# A helical minibinder against a secretion sorting domain

The target was a protein from an Ignavibacteriota bacterium that contains a secretion system C-terminal sorting domain. The sequence used here may represent only one domain of it.

Target sequence: MGKTMEEILPTEFQLKQNYPNPFKERTTIKFCVRDKARIGVEVFDSGRNKVETLVKEIKEAGTYKVEFNAKELANGIYFYRLQAGDFIETKKMVLLR

The site was a set of strands bordered by loops, and the binder was a helical miniprotein of 91 residues.

Starting binder: MKTKEEKLEELKRRKRKIAEKLKKDGPDKEAAEEFITAFAYFIAEVDDNDDEEMIDFLFNNNFGLDVDNFTEEQLDNMLKFVDMLIEKLEQ

Modelled complex:
């Protein structure tokens, strides 16, 4: 009984797959923060150019989501990266109008 | 909703069709459009844990999914990526 709260909080840093994917205009990126850290979430195009910084701040442990809007971007494969101290994870997402 | 195996087989079939037509007649916009759509949905639904080799391939080849400006080089690179993914999934 007394372990329910611990099961709600993240036990590791994690970058989750965006939803929807493919997306036409907007997609949601979720990530988990194990313990207080400086968080960066950045989006890159397939030429390795940074498109946008979605998160750049210190965050407490928890699960978060941010919205990415690709208003003027061309169809293609894009990448989003979570950086939390030494933790770095990159995933791909597909813009298809 | 199709299973991962059904989507993989559909993508293989479309790949063969487009590759044969490209070899014979050059790019066919309608076939390319069908392939791009299937490709986009396939890679979006297949395994969320891409390895660094596949990510590097996508970066190094600068893919575009624009049917109106689709080149033979982009098609070849997409087919190569599909081949890499198929091989990885079948292991």
């Amino acid at each position: 009984m007394g372990k329910t709260m611990e099961e709600i909080l993240p036990t590791e840093f994690q970058l989750k797959q965006n939803y929807p994917n493919p997306f036409k205009e907007r997609t949601t990126i979720k990530f988990c923060v194990r313990d207080k850290a400086r968080i960066g979430v950045e989006v890159f195009d397939s030429g390795r150019n940074k498109v946008e910084t979605l998160v750049k701040e210190i965050k407490e442990a928890g699960t978060y989501k941010v919205e990415f809007n690709a208003k003027e971007l061309a169809n293609g494969i894009y990448f989003y990266r979570l950086q939390a101290g030494d933790f770095i994870e990159t995933k791909k997402m597909v813009l298809l109008r | 909703m199709k299973t991962k195996e059904e989507k993989l087989e559909e993508l293989k079939r479309r790949k063969r069709k487009i590759a044969e037509k490209l070899k014979k007649d050059g790019p066919d916009k309608e076939a390319a459009e069908e392939f791009i759509t299937a490709f986009a949905y396939f890679i979006a639904e297949v395994d969320d844990n891409d390895d660094e080799e596949m990510i590097d391939f996508l970066f190094n080849n600068n893919f575009g999914l624009d049917v109106d400006n689709f080149t033979e080089e982009q098609l070849d690179n997409m087919l190569k990526f599909v081949d890499m993914l198929i091989e990885k999934l079948e292991q």

The target's strands presented the hydrophobic residues F44, I77, F79, V94 and L96, along with T90, K91 and K92. Its loops contributed N21, P22, N75 and the stretch from D45 to R48. The binder met this surface with helices 2 and 3 and the loop following each.

All structures were computed, and every verdict on binding was a prediction from the modelled interface rather than a measurement. Each candidate was built from the best design up to that point, called the reference, and compared with it.

## Helix 2 and the target's P22, I77 and V94

The first candidate was Y41K+F59H+N62G. Binder Y41 had rested on target P22 and binder F59 on target S46, R48 and F79, while N62 had no lasting contact. When these substitutions were introduced, predicted binding was weakened, and the starting design remained the reference. No reliable complex emerged. Losing the tyrosine ring against proline may have mattered, but the substitutions could not be separated.

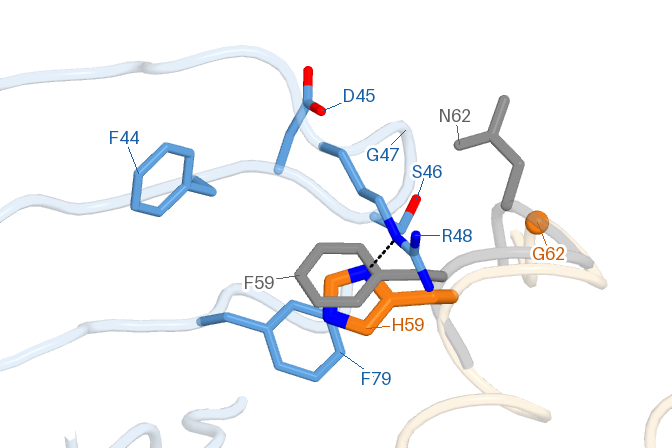
F59H+N62G near target S46, R48 and F79, with old side chains in gray, new ones in orange and target residues in blue. Only one of the repeated predictions is pictured each time, with dashes for its possible hydrogen bonds; the discussion ignores those that don't recur across predictions.

Next came I43V, at a binder residue that lay against target I77 and V94. Against the target, this variant was predicted to perform better, and it became the reference. The valine kept V94, touched target K92 and formed a backbone hydrogen bond to it. Valine is an isoleucine shortened by one carbon, so the trimming probably let the end of helix 2 settle closer to the strand.

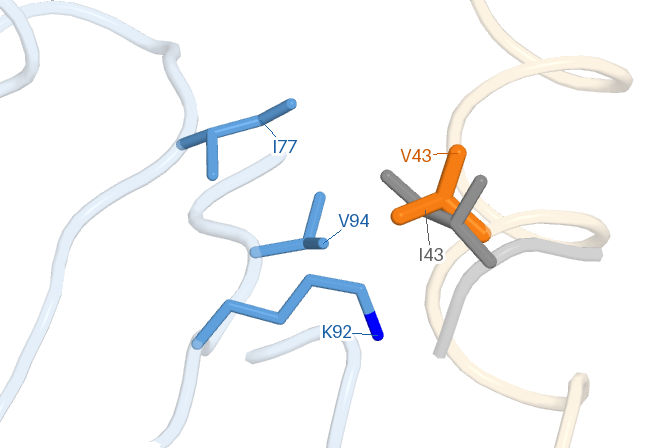
I43V with target I77, K92 and V94.

F39L+A40K+A44Q altered three residues of helix 2, which had touched target I77, L96 and the N21/P22 pair, respectively. The variant behaved in the model as a severely compromised binder and was set aside. It could not be placed with confidence. Long polar side chains probably fitted poorly where alanines had allowed a close approach, although the smaller residue at binder position 39 may also have contributed.

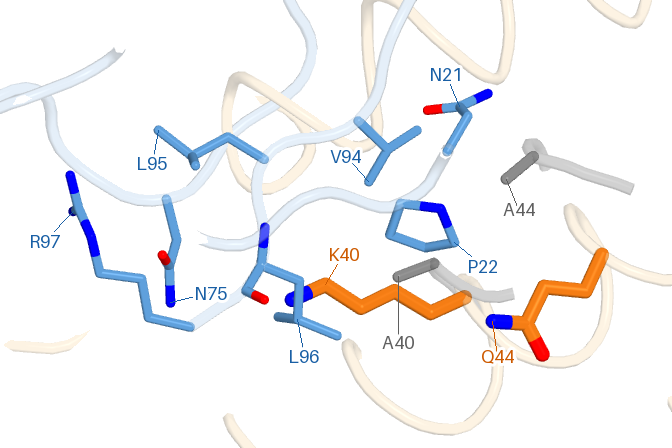
A44Q+A40K superimposed on the reference pose, near target N21, P22, V94 and L96.

## Helix 3 and the surface around target F79

I55Y+F59K replaced two binder residues that shared target F79, with F59 also reaching target R48. The pair was predicted to make binding much worse, and the reference stood. No dependable binding geometry was found. A lysine near the target's arginine could have been repelled, and the tyrosine's separate effect was unknown.

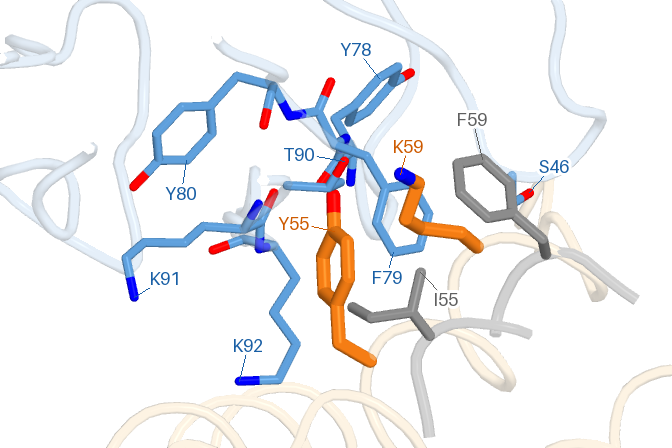
F59K+I55Y superimposed on the reference pose, near target S46, F79 and T90.

In I55V+L58Y, binder I55 was changed again, together with L58, which touched target I77, F79 and K92. Relative to the reference, the combination seemed in the model to strongly disfavor complex formation, and it was dropped. Its placement was uncertain. Valine may have covered too little of F79, while tyrosine may have crowded a space suited to an aliphatic side chain.

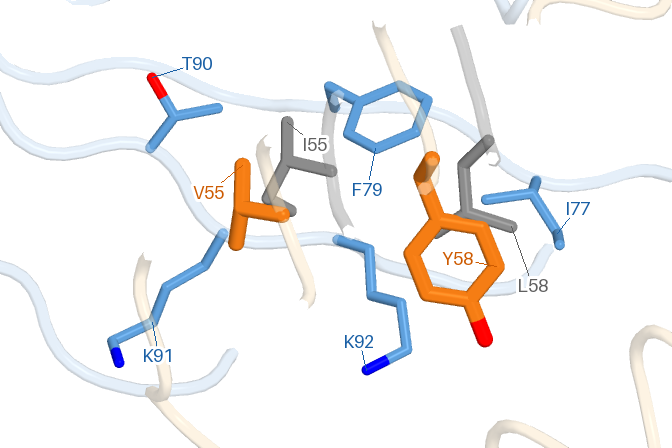
L58Y+I55V with target I77, F79 and K92.

R16K+V46A+L58I+L65Y revisited binder L58. Of the other binder residues, R16 had no steady partner, V46 grazed target K92, and L65 lay against target N75 and G76. Introducing the set increased predicted affinity, making it the new reference. Binder I58 kept target I77 and F79 but gave up K92, while Y65 retained the leucine's partners. K16 remained without a partner, and A46 still only brushed K92. A flat ring might suit the exposed backbone at target G76, but the contacts did not explain the gain.

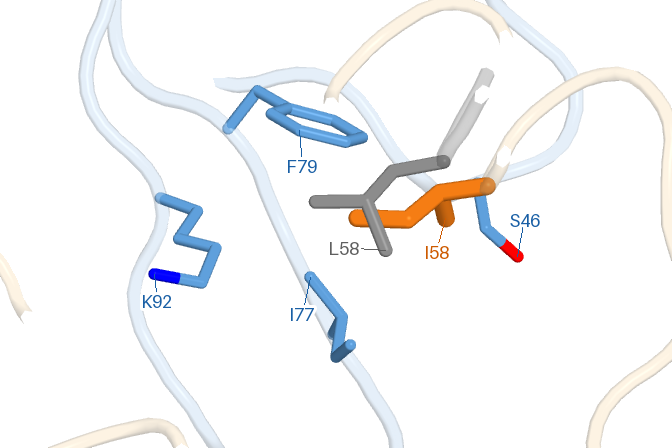
L58I with target I77, F79 and K92.

D51V+I55W+F59H lay entirely in helix 3. Binder D51 had no regular contact, I55 touched target F79, and F59 touched target S46, R48 and F79. When the three were introduced, predicted binding was improved, and all were carried forward.

Binder V51 now met target F79 and T90. The tryptophan spread across target F44, S46, R48 and F79 and hydrogen-bonded to the backbone at D45 and S46, while binder H59 lay against target G47. Elsewhere, binder I36, V43 and D48 gained contact with target L96, I77 and K91, respectively. The indole's broad surface and hydrogen-bond donor plausibly suited this junction of strand and loop, though no substitution could be credited alone. F59H had also appeared in the first candidate, so histidine was evidently acceptable in at least some settings.

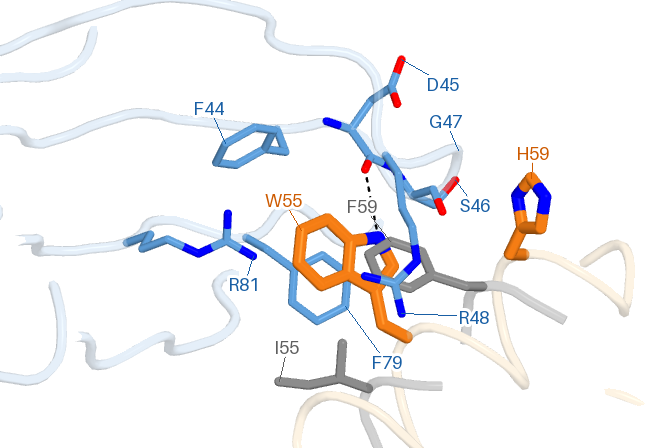
I55W+F59H with target F44, D45, S46, G47, R48 and F79.

## The target's K91 and K92 and the end of helix 2

In the reference, binder D48 formed salt bridges with target K91 and K92 and a hydrogen bond to the K92 backbone. I36V+D48S+M54K+D56G changed it along with binder I36, which touched target L96, M54, which touched target K92, and D56, which paired with target R48. Against the target, the variant was predicted to perform far worse and was not kept. The model gave no credible arrangement. Removing two acids and adding a lysine beside a basic surface probably spoiled the charge match, and glycine may have loosened helix 3.

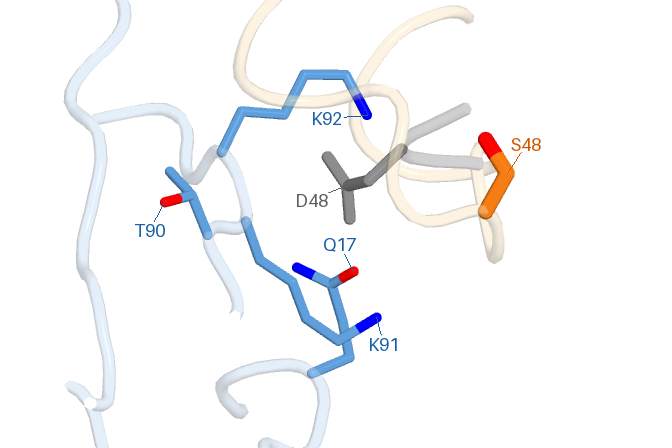
D48S superimposed on the reference pose, near target Q17, K91 and K92.

V43I+A44P+F81M followed. Binder V43 touched target I77, K92 and V94 and made its backbone bond to K92. Binder A44 faced target N21 and P22, and F81 grazed target I77. The variant behaved as a far poorer binder in the prediction, leaving the reference in place. No trustworthy complex was obtained. It reversed the favorable I43V change, and proline, which lacks an amide hydrogen, may also have distorted the end of the helix.

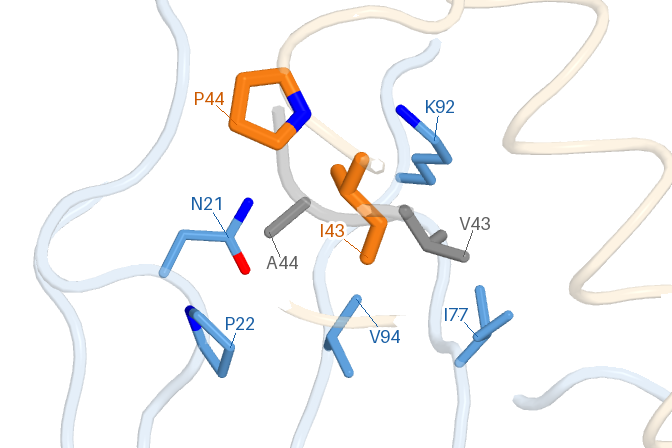
V43I+A44P superimposed on the reference pose, near target N21, P22, I77, K92 and V94.

## The rim at target N75 and L96

K15L+D66E changed two binder residues that had no persistent contact with the target. The pair was predicted to make the design bind better, and it became the reference. Binder E66 formed a hydrogen bond to target N75, while L15 still had no partner. Glutamate's extra methylene probably supplied the necessary reach, although an indirect effect of leucine on helix 1 could not be excluded.

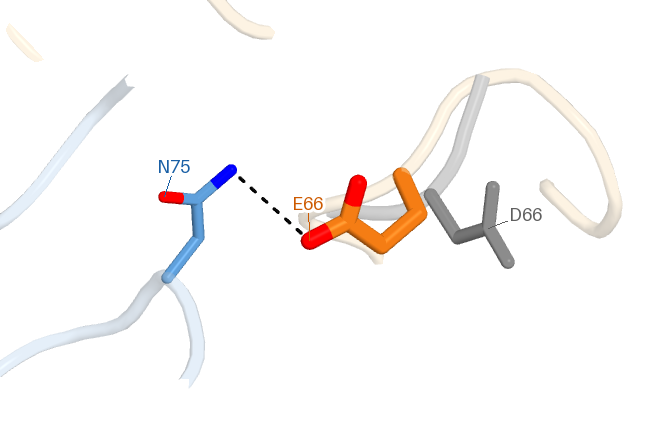
D66E with target N75.

I36M+T37F+E66T+F81M altered that glutamate, as well as binder I36 and T37, both in marginal contact with target L96, and F81, in marginal contact with target I77. Relative to the reference, the set was computed to strongly disfavor complex formation and was discarded. Binder F37 did settle against L96, and V51 gained target K91, but M36, T66 and M81 had no steady partners. Binder A40, I58 and Y65 also lost target P22, F79 and N75, respectively. Threonine, like aspartate, was probably too short to reach N75, and the scattered losses suggested a shift of the whole interface.

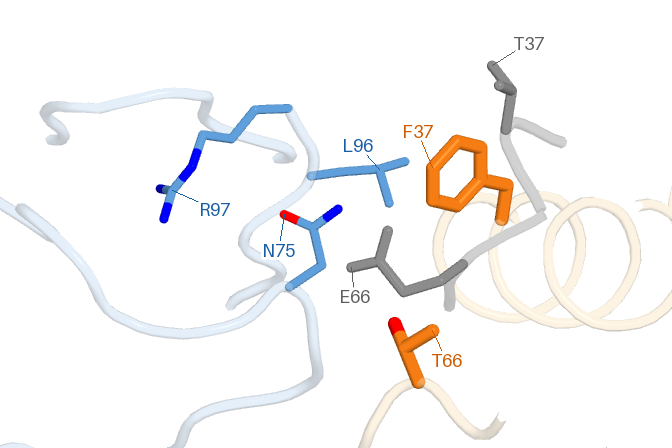
T37F+E66T with target N75, L96 and R97.

## The central strands and their borders

In K12R+V43A+V51I+F63I, binder K12 had no regular partner, V43 sat against target I77, K92 and V94, V51 met target F79 and T90, and F63 touched target I77. Introducing these substitutions sharply decreased predicted affinity, so none was retained. The binder's position could not be established. Alanine at 43 and isoleucine at 63 may have left the area around I77 underfilled. If so, the benefit of shortening binder residue 43 stopped at valine.

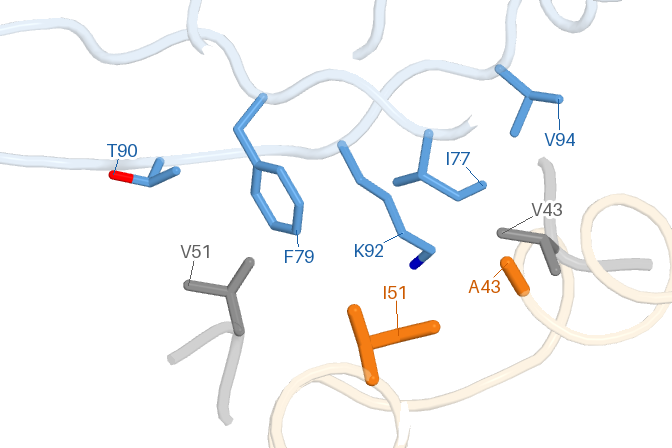
V43A+V51I with target I77, F79, T90, K92 and V94.

E45M+W55M+Y65L+Q74N replaced two binder aromatics. W55 spanned target F44, S46, R48, F79 and T90 and bonded to the loop backbone, while Y65 covered target N75, G76 and I77. Binder E45 and Q74 had no stable contacts. When the set was introduced, predicted binding was greatly weakened, and the reference was unchanged. No convincing complex formed in the model. Methionine could supply neither the indole's flat surface nor its hydrogen-bond donor, making W55M a likely but unproven cause.

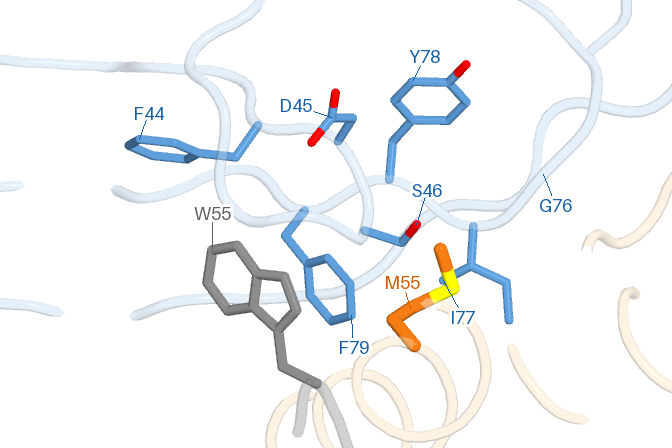
W55M superimposed on the reference pose, near target F44, D45, S46 and F79.

I58K changed only the binder residue lying on target I77 and F79. Against the target, it was predicted to perform far worse than the reference and was rejected. It yielded no reliable placement. Here the loss belonged to a single substitution, probably because a charge had been forced onto a hydrophobic patch close to target K92.

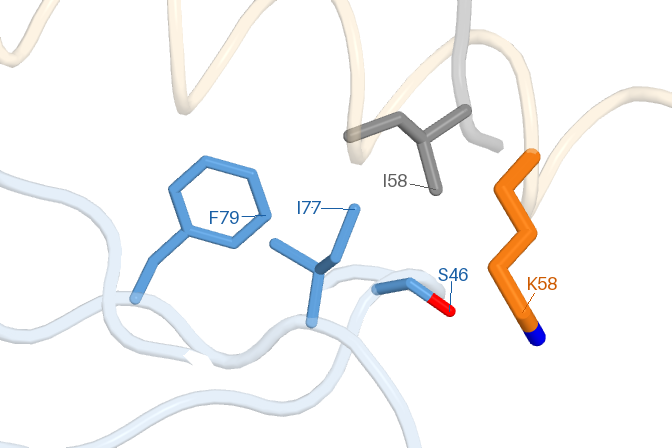
I58K superimposed on the reference pose, near target S46, I77 and F79.

## The binder loop facing target K91 and K92

Y41F+D47V+D48A involved binder Y41, on target P22, D47, which made a backbone hydrogen bond with target K92, and D48, which paired with both target lysines. The variant behaved computationally as a badly compromised binder and was not carried forward. Its orientation on the target was unresolved. Stripping two carboxylates from the loop seemed a likelier cause than removing the tyrosine hydroxyl.

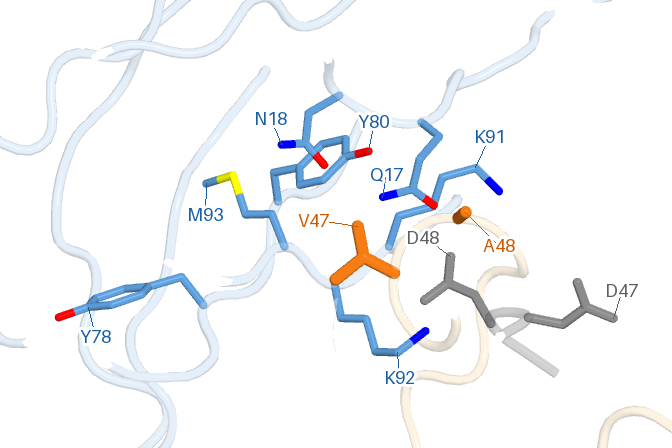
D48A+D47V superimposed on the reference pose, near target Q17, K91 and K92.

F39M+D48E+E66N changed binder F39, which grazed target I77, D48, at the lysine pair, and E66, which bonded to target N75. These substitutions were predicted to make binding much worse, and the reference was retained. No well-defined complex resulted. Glutamate preserved the charge at binder position 48 but may have been too long for the local geometry. Asparagine may have fallen short of N75, and methionine may have disturbed the packing of helix 2.

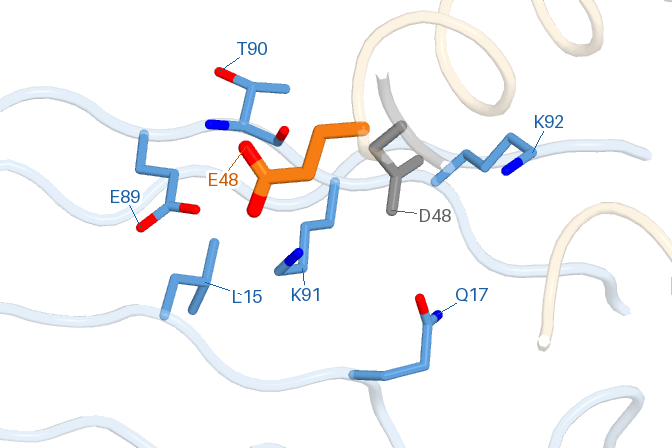
D48E superimposed on the reference pose, near target Q17, K91 and K92.

## The assembled interface

The best design overall was the reference established by K15L+D66E, which also carried R16K, I43V, V46A, D51V, I55W, L58I, F59H and L65Y. It was predicted to bind far better than the starting design, with a confidently modelled interface.

Final binder: MKTKEEKLEELKRRLKKIAEKLKKDGPDKEAAEEFITAFAYFVAEADDNDVEEMWDFIHNNNFGYEVDNFTEEQLDNMLKFVDMLIEKLEQ

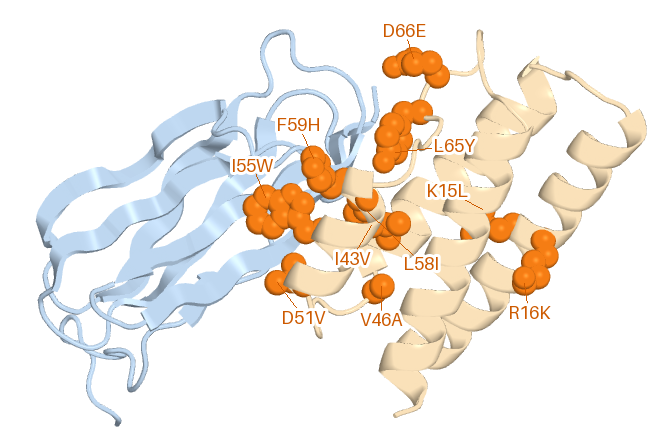
The whole final complex, with the target in pale blue, the binder in pale orange and side chains that differ from the start as orange spheres.

The predictions favored a closely fitted hydrophobic center over target I77, F79 and V94, supplied by binder V43, V51, I58 and F63. The clearest evidence came from single substitutions: valine was preferred to isoleucine at binder position 43, and lysine was strongly disfavored at 58. The other preferences were inferred from combined changes.

At the edges, the models favored tryptophan at binder position 55 to cover target F79 and bond to the neighboring loop, and tyrosine at 65 over target N75 and G76. Small residues at binder positions 40 and 44, with Y41, suited the area around target P22. Acids complemented the rim, with binder D48 at target K91 and K92, E52 and D56 at target R48, and E66 reaching target N75.

The predictions argued against positive charge in the hydrophobic center, long side chains or proline in place of the close-fitting alanines, and removal of the acids facing the target's basic residues. They also counseled care with conservative substitutions, since a single carbon could change the predicted fit.